# Side-chain replacements in a nanobody against CpsD

The starting design is a 119-residue nanobody (VHH) that sits on a loop-rich surface of the tyrosine-protein kinase CpsD, using its framework as well as its three complementarity-determining regions (CDRs).

Target sequence: MAKNNKRGTETKPVSLITLIDKSSPISEQYRTIRTNIQFASTVDHEIKTIVVTSSGAGEGKSTTAANLAVVFANAGQRVLLVDADLRKPTVHKTFHLQNNVGFSNLLSTKETMSNVIQASVVPNLSLLTSGPKPPNPSELLSTARMDQLIRELRGAFDLVIFDMPPIVQVTDAQIMASKVDGTMLVVREDVSSKDAVVKAQKLLQMVNANILGAIYHGTKNAVDQGYYYYGS

Starting nanobody: QVQLQESGGGLVQAGGSLRLSCAASGSISSIYAFGWYRQAPGKLRELVAAIGENGYTIYADSVKGRFTISRDNAKNTVYLQMNSLKAEDTAVYYCNAQRLVGPIQENYWGQGTQVTVSS

Structure prediction before any mutation:
Amino acid sequence: MAKNNKRGTETKPVSLITLIDKSSPISEQYRTIRTNIQFASTVDHEIKTIVVTSSGAGEGKSTTAANLAVVFANAGQRVLLVDADLRKPTVHKTFHLQNNVGFSNLLSTKETMSNVIQASVVPNLSLLTSGPKPPNPSELLSTARMDQLIRELRGAFDLVIFDMPPIVQVTDAQIMASKVDGTMLVVREDVSSKDAVVKAQKLLQMVNANILGAIYHGTKNAVDQGYYYYGS
Amino acid sequence: QVQLQESGGGLVQAGGSLRLSCAASGSISSIYAFGWYRQAPGKLRELVAAIGENGYTIYADSVKGRFTISRDNAKNTVYLQMNSLKAEDTAVYYCNAQRLVGPIQENYWGQGTQVTVSS
Repeated sequence: MAKNNKRGTETKPVSLITLIDKSSPISEQYRTIRTNIQFASTVDHEIKTIVVTSSGAGEGKSTTAANLAVVFANAGQRVLLVDADLRKPTVHKTFHLQNNVGFSNLLSTKETMSNVIQASVVPNLSLLTSGPKPPNPSELLSTARMDQLIRELRGAFDLVIFDMPPIVQVTDAQIMASKVDGTMLVVREDVSSKDAVVKAQKLLQMVNANILGAIYHGTKNAVDQGYYYYGS
Repeated sequence: QVQLQESGGGLVQAGGSLRLSCAASGSISSIYAFGWYRQAPGKLRELVAAIGENGYTIYADSVKGRFTISRDNAKNTVYLQMNSLKAEDTAVYYCNAQRLVGPIQENYWGQGTQVTVSS
């Protein structure tokens, strides 16, 4: 079977509204979220590593992670966006980057940060794509090597954002939430069930994750469109 | 380590065209991306266009279809062709270059060039 249709079966790039339409109300909401996270970050309890996850698929977690990374970078922080959705990666497509080496290689081989972290066209924003899909993603995230990598990334960047798969589908996000400074939960009103949101919250609580808040996407009315931040 | 020098700004009537240029010098072999940004008084600095090492481009929605970014690697120069100019395009336009040094992204900015679109 001949096939040149490599894009017909997998993930799509996400919209970078904060980059292409900086004045939009949605972009203002991301800047409000940035401000709230900055106020939650103190000298004694600095928030430098953030997991972004969702209760279920299709709720906008990758869009949220990418746009949050852009607004922090626009504020002058050195930001790394890590595609830690090793199962359905989007970052390399969104930023038009190669994905032959990346995050999975840093965890499973002797590869170095300088060889795998890529620049972006957005000032102050660096990218770590997922790399090849490993056979056991959650096992890689549970290793001492993951803990060491988090420490190295904290030293190199002002903020590290991990784009994670939905927390109710696989354990990846729960594992990472136990290791990072804060977690953001993305909810889409017409997609998320209350049961899935409650389960996601419980999974995060089980590992004593620092839930920074939830980001709600409106669905149908202009009044309901936007991102809302609710700190715990 | 990277110096950026913009040129090509000025006064132009609505509907007209300008071409901005930005020449890079210094440690230019590690430059990954160039961009054009603009800032009008009282407004945030915003993306106009960016171009990566492999030629891919991103445009702000407000300029898509009217502006074209390009780069000439032999001259280490990035260009912004601005067509069908509107009063709302009036701003100081800044050139940006990005260098990757190990895992750290470094930014360099020009001093800016004024573009004024008159009705």

Numbering is sequential along each chain, with no antibody scheme. All structures are models, and every effect on binding is predicted from them rather than measured.

The target's Ala119–Asn124 loop is central: nanobody Ala33, Ala50 and Ile58 surround its Val121, while Tyr37, Gln98, Asn107 and Trp109 meet its Pro123. Nanobody Gln98 and Gln105 hydrogen-bond to the loop's backbone. Elsewhere, the framework reaches target Leu19, Ile20 and Lys22, CDR2 reaches His96, and CDR3 reaches Ser114.

Each design is made from, and compared with, the best so far, called the parent. Replacements are always in the nanobody.

## Design 1: p.Ala50Ser and p.Tyr59Leu

With p.Ala50Ser and p.Tyr59Leu in CDR2, predicted binding is reduced. Ser50 still meets target Val121, and position 59 still only grazes target Ile20. Elsewhere, Glu46 and Leu100 lose contacts, and Pro103 trades target Ser114 for Phe157. A hydroxyl may suit nonpolar Val121 poorly, but neither replacement is isolated. The parent stays.

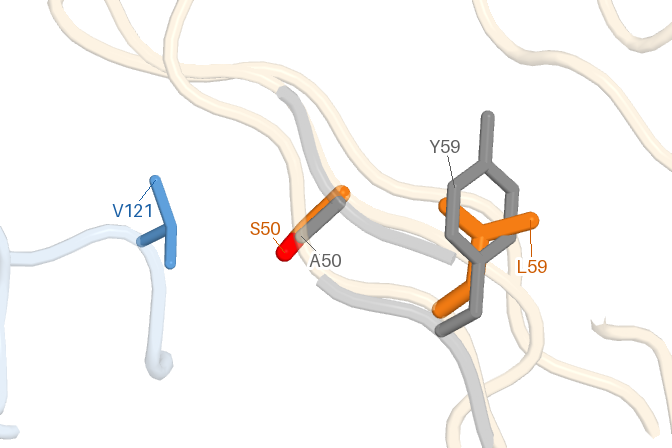
p.Ala50Ser and p.Tyr59Leu with target Val121, showing old side chains in gray, new ones in orange and the target in blue. Dashes in these pictures mark polar contacts in a single prediction; the discussion ignores those that don't recur across predictions.

## Design 2: p.Leu100Tyr and p.Asn107Ile

The CDR3 pair p.Leu100Tyr and p.Asn107Ile is computed to be strongly unfavorable. In the parent, Leu100 rests on target Ala119, and Asn107 touches target Pro123 and hydrogen-bonds to Asn124. Isoleucine's side chain cannot make that bond, a possible cause, but the variant has no reliably modelled placement. Both are dropped.

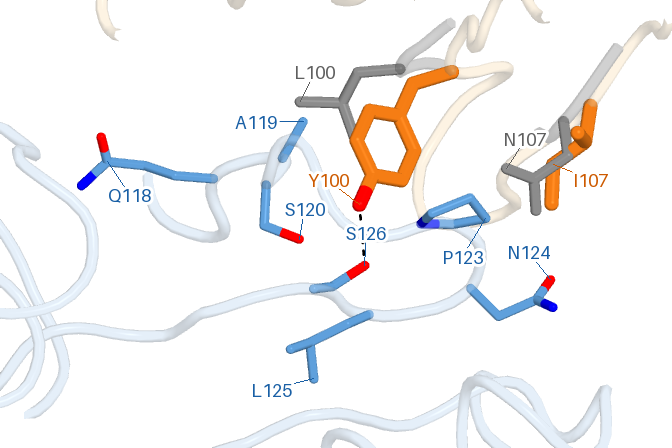
p.Leu100Tyr and p.Asn107Ile with target Ala119, Pro123 and Asn124.

## Design 3: p.Arg99Gln and p.Pro103Leu

With p.Arg99Gln and p.Pro103Leu in CDR3, predicted binding is improved. Pro103 touches target Ser114, whereas Leu103 covers Met113, Ser114 and Ile117. The added hydrophobic packing plausibly outweighs a lost hydrogen bond from Gln105 to target Ser120. Position 99 makes no consistent contact either way, though it could contribute indirectly. Both replacements carry forward.

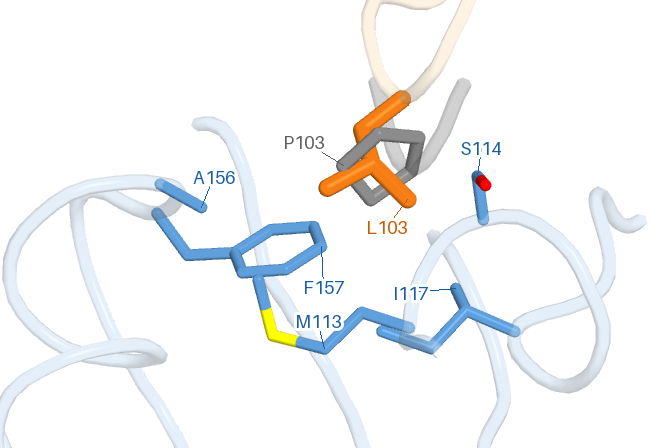
p.Pro103Leu with target Met113, Ser114 and Ile117.

## Design 4: p.Gln105Gly and p.Asn107Trp

Combining p.Gln105Gly and p.Asn107Trp in CDR3 greatly reduces predicted binding. The parent's Gln105 now hydrogen-bonds to the backbone of target Asn124 and Leu125, and Asn107 also bonds to Asn124. Removing both amides while adding a bulky indole may disrupt this polar patch, although the variant's position is uncertain. Neither is kept.

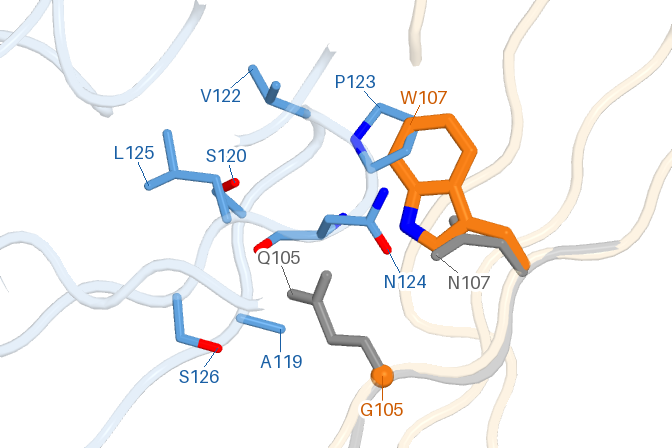
p.Gln105Gly and p.Asn107Trp, laid onto the parent's pose, with target Pro123, Asn124 and Leu125.

## Design 5: p.Asn96Val and p.Gln98Tyr

Together, p.Asn96Val and p.Gln98Tyr in CDR3 are computed to be highly unfavorable. Asn96 only brushes target Pro123, but Gln98 lies against it and bonds to the backbone of target Ser120 and Val121. A rigid ring may not fit there, though no dependable complex emerges to show it. The parent stands.

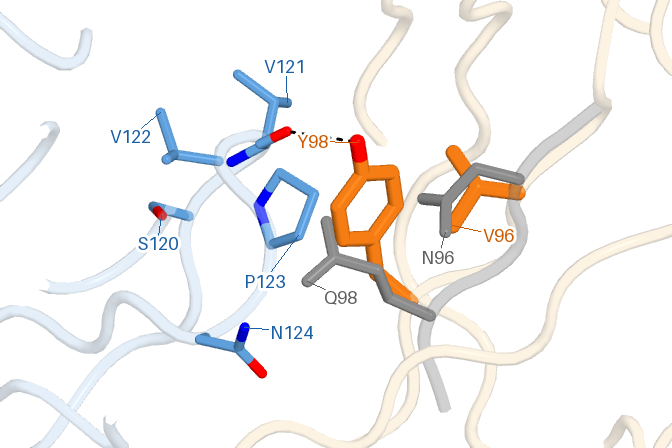
p.Asn96Val and p.Gln98Tyr with target Ser120, Val121 and Pro123.

## Design 6: p.Ala50Leu and p.Tyr59Phe

After p.Ala50Leu and p.Tyr59Phe, predicted binding is sharply reduced. Leu50 reaches target Leu19 as well as Val121, while Phe59 remains marginal. Tyr56 and Ile58 gain contacts too, but Ile58 leaves target Ile20, Gln98 loses its bond to Ser120, and Asn107 leaves Pro123. Extra bulk at 50 may shift the whole fit. Both are discarded.

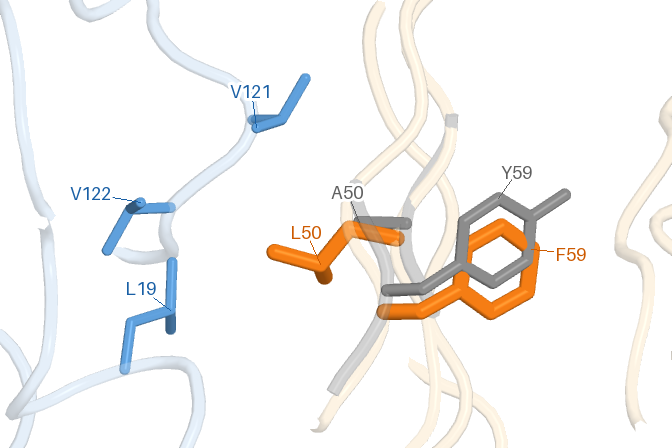
p.Ala50Leu and p.Tyr59Phe with target Leu19, Val121 and Val122.

## Design 7: p.Tyr56Val and p.Tyr59Lys

The CDR2 replacements p.Tyr56Val and p.Tyr59Lys are computed to be very unfavorable. Val56 still touches target His96 and Lys59 still skims Ile20, while nanobody Ile58 loses its Ile20 contact. Valine offers histidine less surface than a ring does, but these modest changes hardly explain so large a drop. The parent remains.

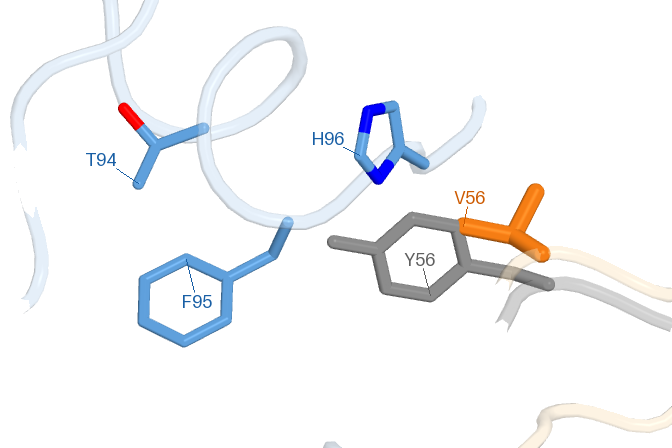
p.Tyr56Val with target Thr94, Phe95 and His96.

## Design 8: p.Gly52Glu and p.Tyr56His

With p.Gly52Glu and p.Tyr56His in CDR2, predicted binding is greatly reduced. Glu52 lies against target Val121, which glycine scarcely reaches, and His56 keeps the contact with target His96 and adds a hydrogen bond. The cost of partly burying a carboxylate against valine may outweigh these gains. Neither carries forward.

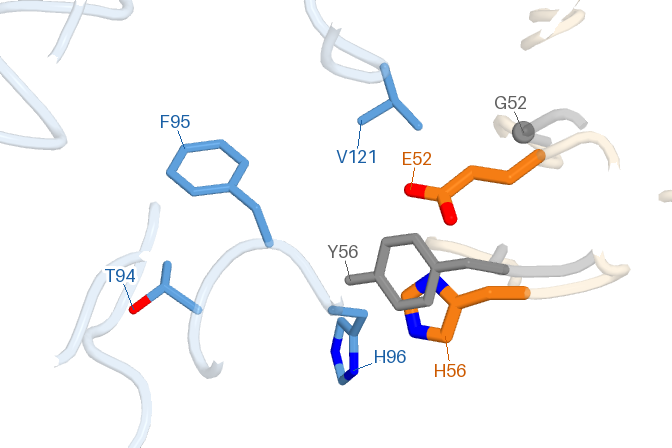
p.Gly52Glu and p.Tyr56His with target His96 and Val121.

## Design 9: p.Tyr56Lys and p.Tyr59Gln

Introducing p.Tyr56Lys and p.Tyr59Gln leaves predicted binding much reduced. The nanobody cannot be placed with confidence, so its new contacts are unknown. Losing the ring against target His96 may matter, and Tyr59, although nearly clear of the target, might support the nanobody's own structure. The parent is retained.

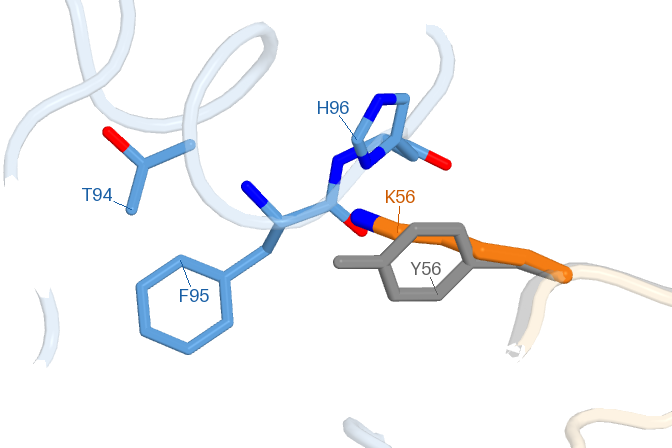
p.Tyr56Lys, laid onto the parent's pose, with target Thr94, Phe95 and His96.

## Design 10: p.Tyr32His and p.Gln105Val

Pairing p.Tyr32His in CDR1 with p.Gln105Val is computed to be strongly unfavorable. His32 preserves tyrosine's packing on target Ala119 and Ser120 and its bond to the Ala119 backbone. Val105 touches Ala119 but gives up the backbone bonds to target Asn124 and Leu125, which seems the likelier cause. Both are set aside.

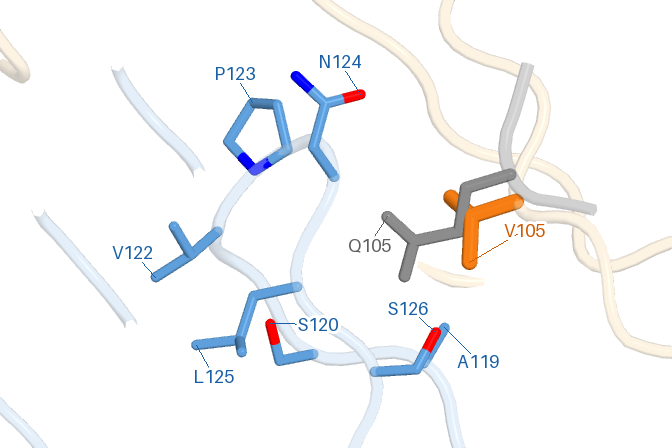
p.Gln105Val with target Ala119, Asn124 and Leu125.

## Design 11: p.Tyr32Gln and p.Gln105Tyr

For p.Tyr32Gln with p.Gln105Tyr, predicted binding is steeply reduced. The parent's residues bond to the target backbone at both ends of the central loop. Tyrosine probably cannot copy the geometry of the Gln105 amide, though the modelled complex is too uncertain to tell. The parent stays.

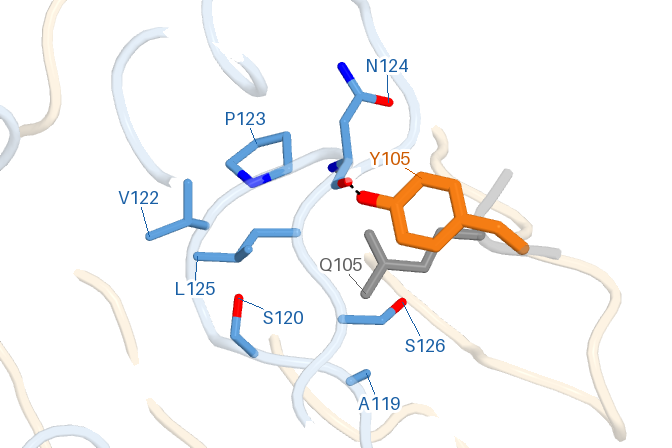
p.Gln105Tyr with target Ala119, Asn124 and Leu125.

## Design 12: p.Tyr56Leu and p.Leu100His

The combination of p.Tyr56Leu and p.Leu100His is computed to be unfavorable. The two positions keep their target partners, His96 and Ala119 respectively, while Ile58 exchanges target Ile20 for Val121. Losing a ring at 56 or adding polarity at 100 could be responsible; the contacts do not settle it. Neither is kept.

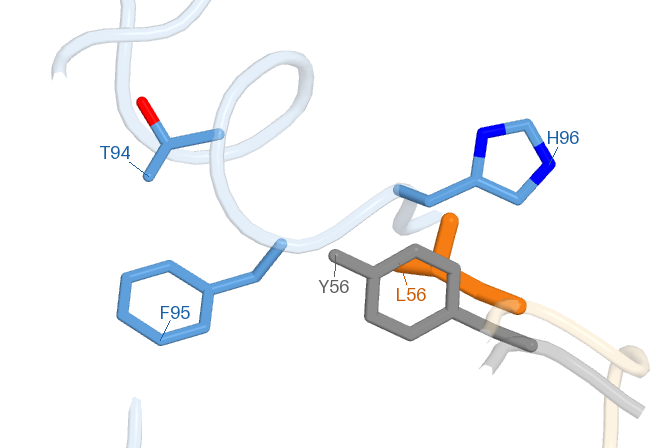
p.Tyr56Leu with target Thr94, Phe95 and His96.

## Design 13: p.Tyr56Trp and p.Ile58Val

With p.Tyr56Trp and p.Ile58Val in CDR2, predicted binding is improved. Where tyrosine meets only target His96, Trp56 spans Phe95, His96 and Val121 and hydrogen-bonds to His96. The shorter Val58 keeps target Leu19 and releases Ile20. The broad indole plausibly bridges two target patches, perhaps with room made by valine. This becomes the parent.

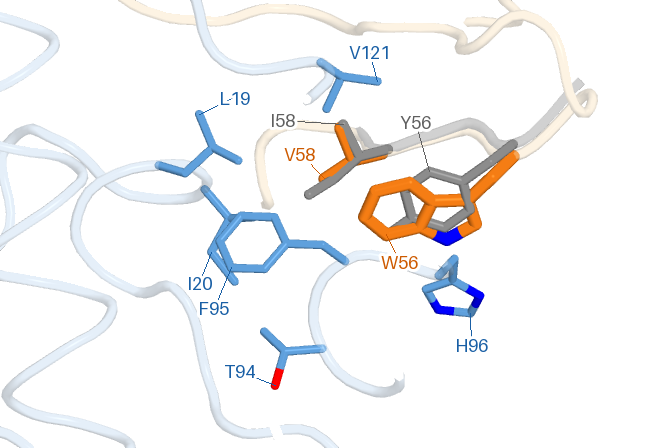
p.Tyr56Trp and p.Ile58Val with target Leu19, Phe95, His96 and Val121.

## Design 14: p.Ala33Leu and p.Trp56Gln

Making p.Ala33Leu in CDR1 alongside p.Trp56Gln greatly reduces predicted binding. Both parent residues touch target Val121. Leucine may crowd it while glutamine gives up the indole's broad surface, but no trustworthy arrangement is available to check either idea. Both are dropped.

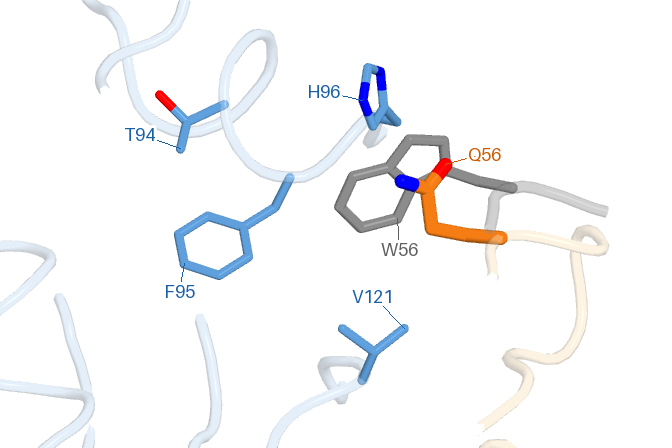
p.Trp56Gln with target Phe95, His96 and Val121.

## Design 15: p.Trp56Tyr and p.Gln98Val

The reversion p.Trp56Tyr, together with p.Gln98Val, is computed to be unfavorable. Tyr56 retreats to target His96 alone. Val98 loses glutamine's backbone bonds and its packing on target Pro123, and just brushes Ser120. Either loss could account for the result, and the parent stands.

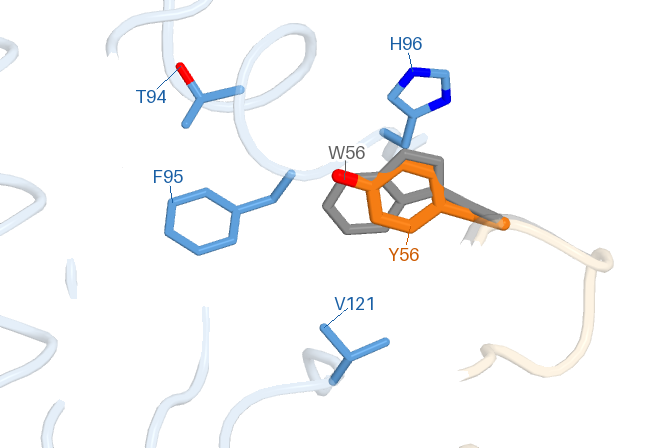
p.Trp56Tyr with target Phe95, His96 and Val121.

## Design 16: p.Tyr32Asp and p.Gly52Leu

The pair p.Tyr32Asp and p.Gly52Leu is computed to be favorable. Asp32 keeps the contact with target Ala119, and Leu52 settles against Val121, which glycine hardly reaches. Leu100 gains target Gln118, while Trp56 loses Phe95 and Gln98 loses both backbone bonds. Glutamate at 52 also reaches Val121, in a much poorer design, so nonpolar character may be what counts, though neither change is tested alone. Both replacements are kept.

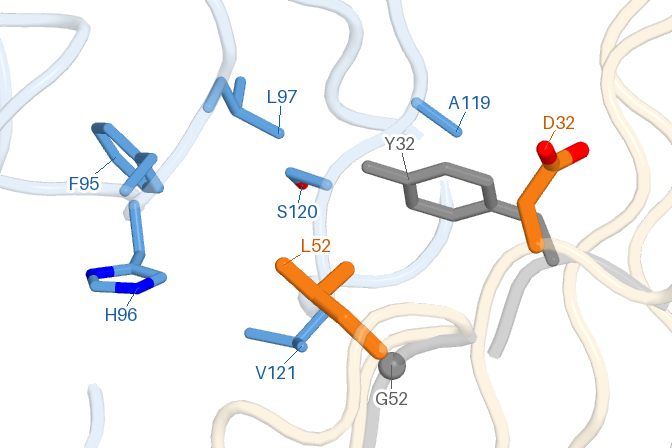
p.Tyr32Asp and p.Gly52Leu with target His96, Ala119 and Val121.

## The resulting nanobody

Design 16 is the best overall, with a confidently modelled interface and predicted binding greatly improved over the start. It carries p.Tyr32Asp, p.Gly52Leu, p.Tyr56Trp, p.Ile58Val, p.Arg99Gln and p.Pro103Leu.

Final sequence: QVQLQESGGGLVQAGGSLRLSCAASGSISSIDAFGWYRQAPGKLRELVAAILENGWTVYADSVKGRFTISRDNAKNTVYLQMNSLKAEDTAVYYCNAQQLVGLIQENYWGQGTQVTVSS

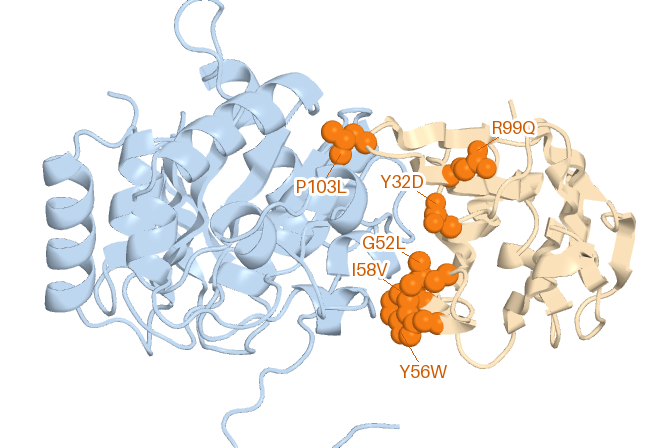
The final complex, with the target pale blue, the nanobody pale orange and side chains that differ from the start as orange spheres.

## What CpsD wants from a binder

The predictions favor nonpolar cover for target Val121, with small alanines at nanobody positions 33 and 50, leucine at 52, and tryptophan at 56 reaching across to target His96. They also favor leucine at 103 against target Met113 and Ser114. Nanobody Leu47 and Val58 cover target Leu19, while Tyr37, Gln98 and Asn107 surround Pro123. Backbone hydrogen bonds link framework Arg45 and Asp61 to target Lys22 and Ile20.

Amide side chains at 98, 105 and 107 appear worth keeping, since every design replacing one fares worse. Hydrogen bonding may not be the whole reason, because of these three only Asn107 retains such a bond, to target Asn124, in the final model.

Replacements come in pairs, so preferences at single positions remain inferences. Within that limit, the predictions argue against replacing Tyr59, enlarging positions 33 or 50, putting a smaller or nonaromatic residue at 56, or placing a charge against target Val121, even when it adds a contact.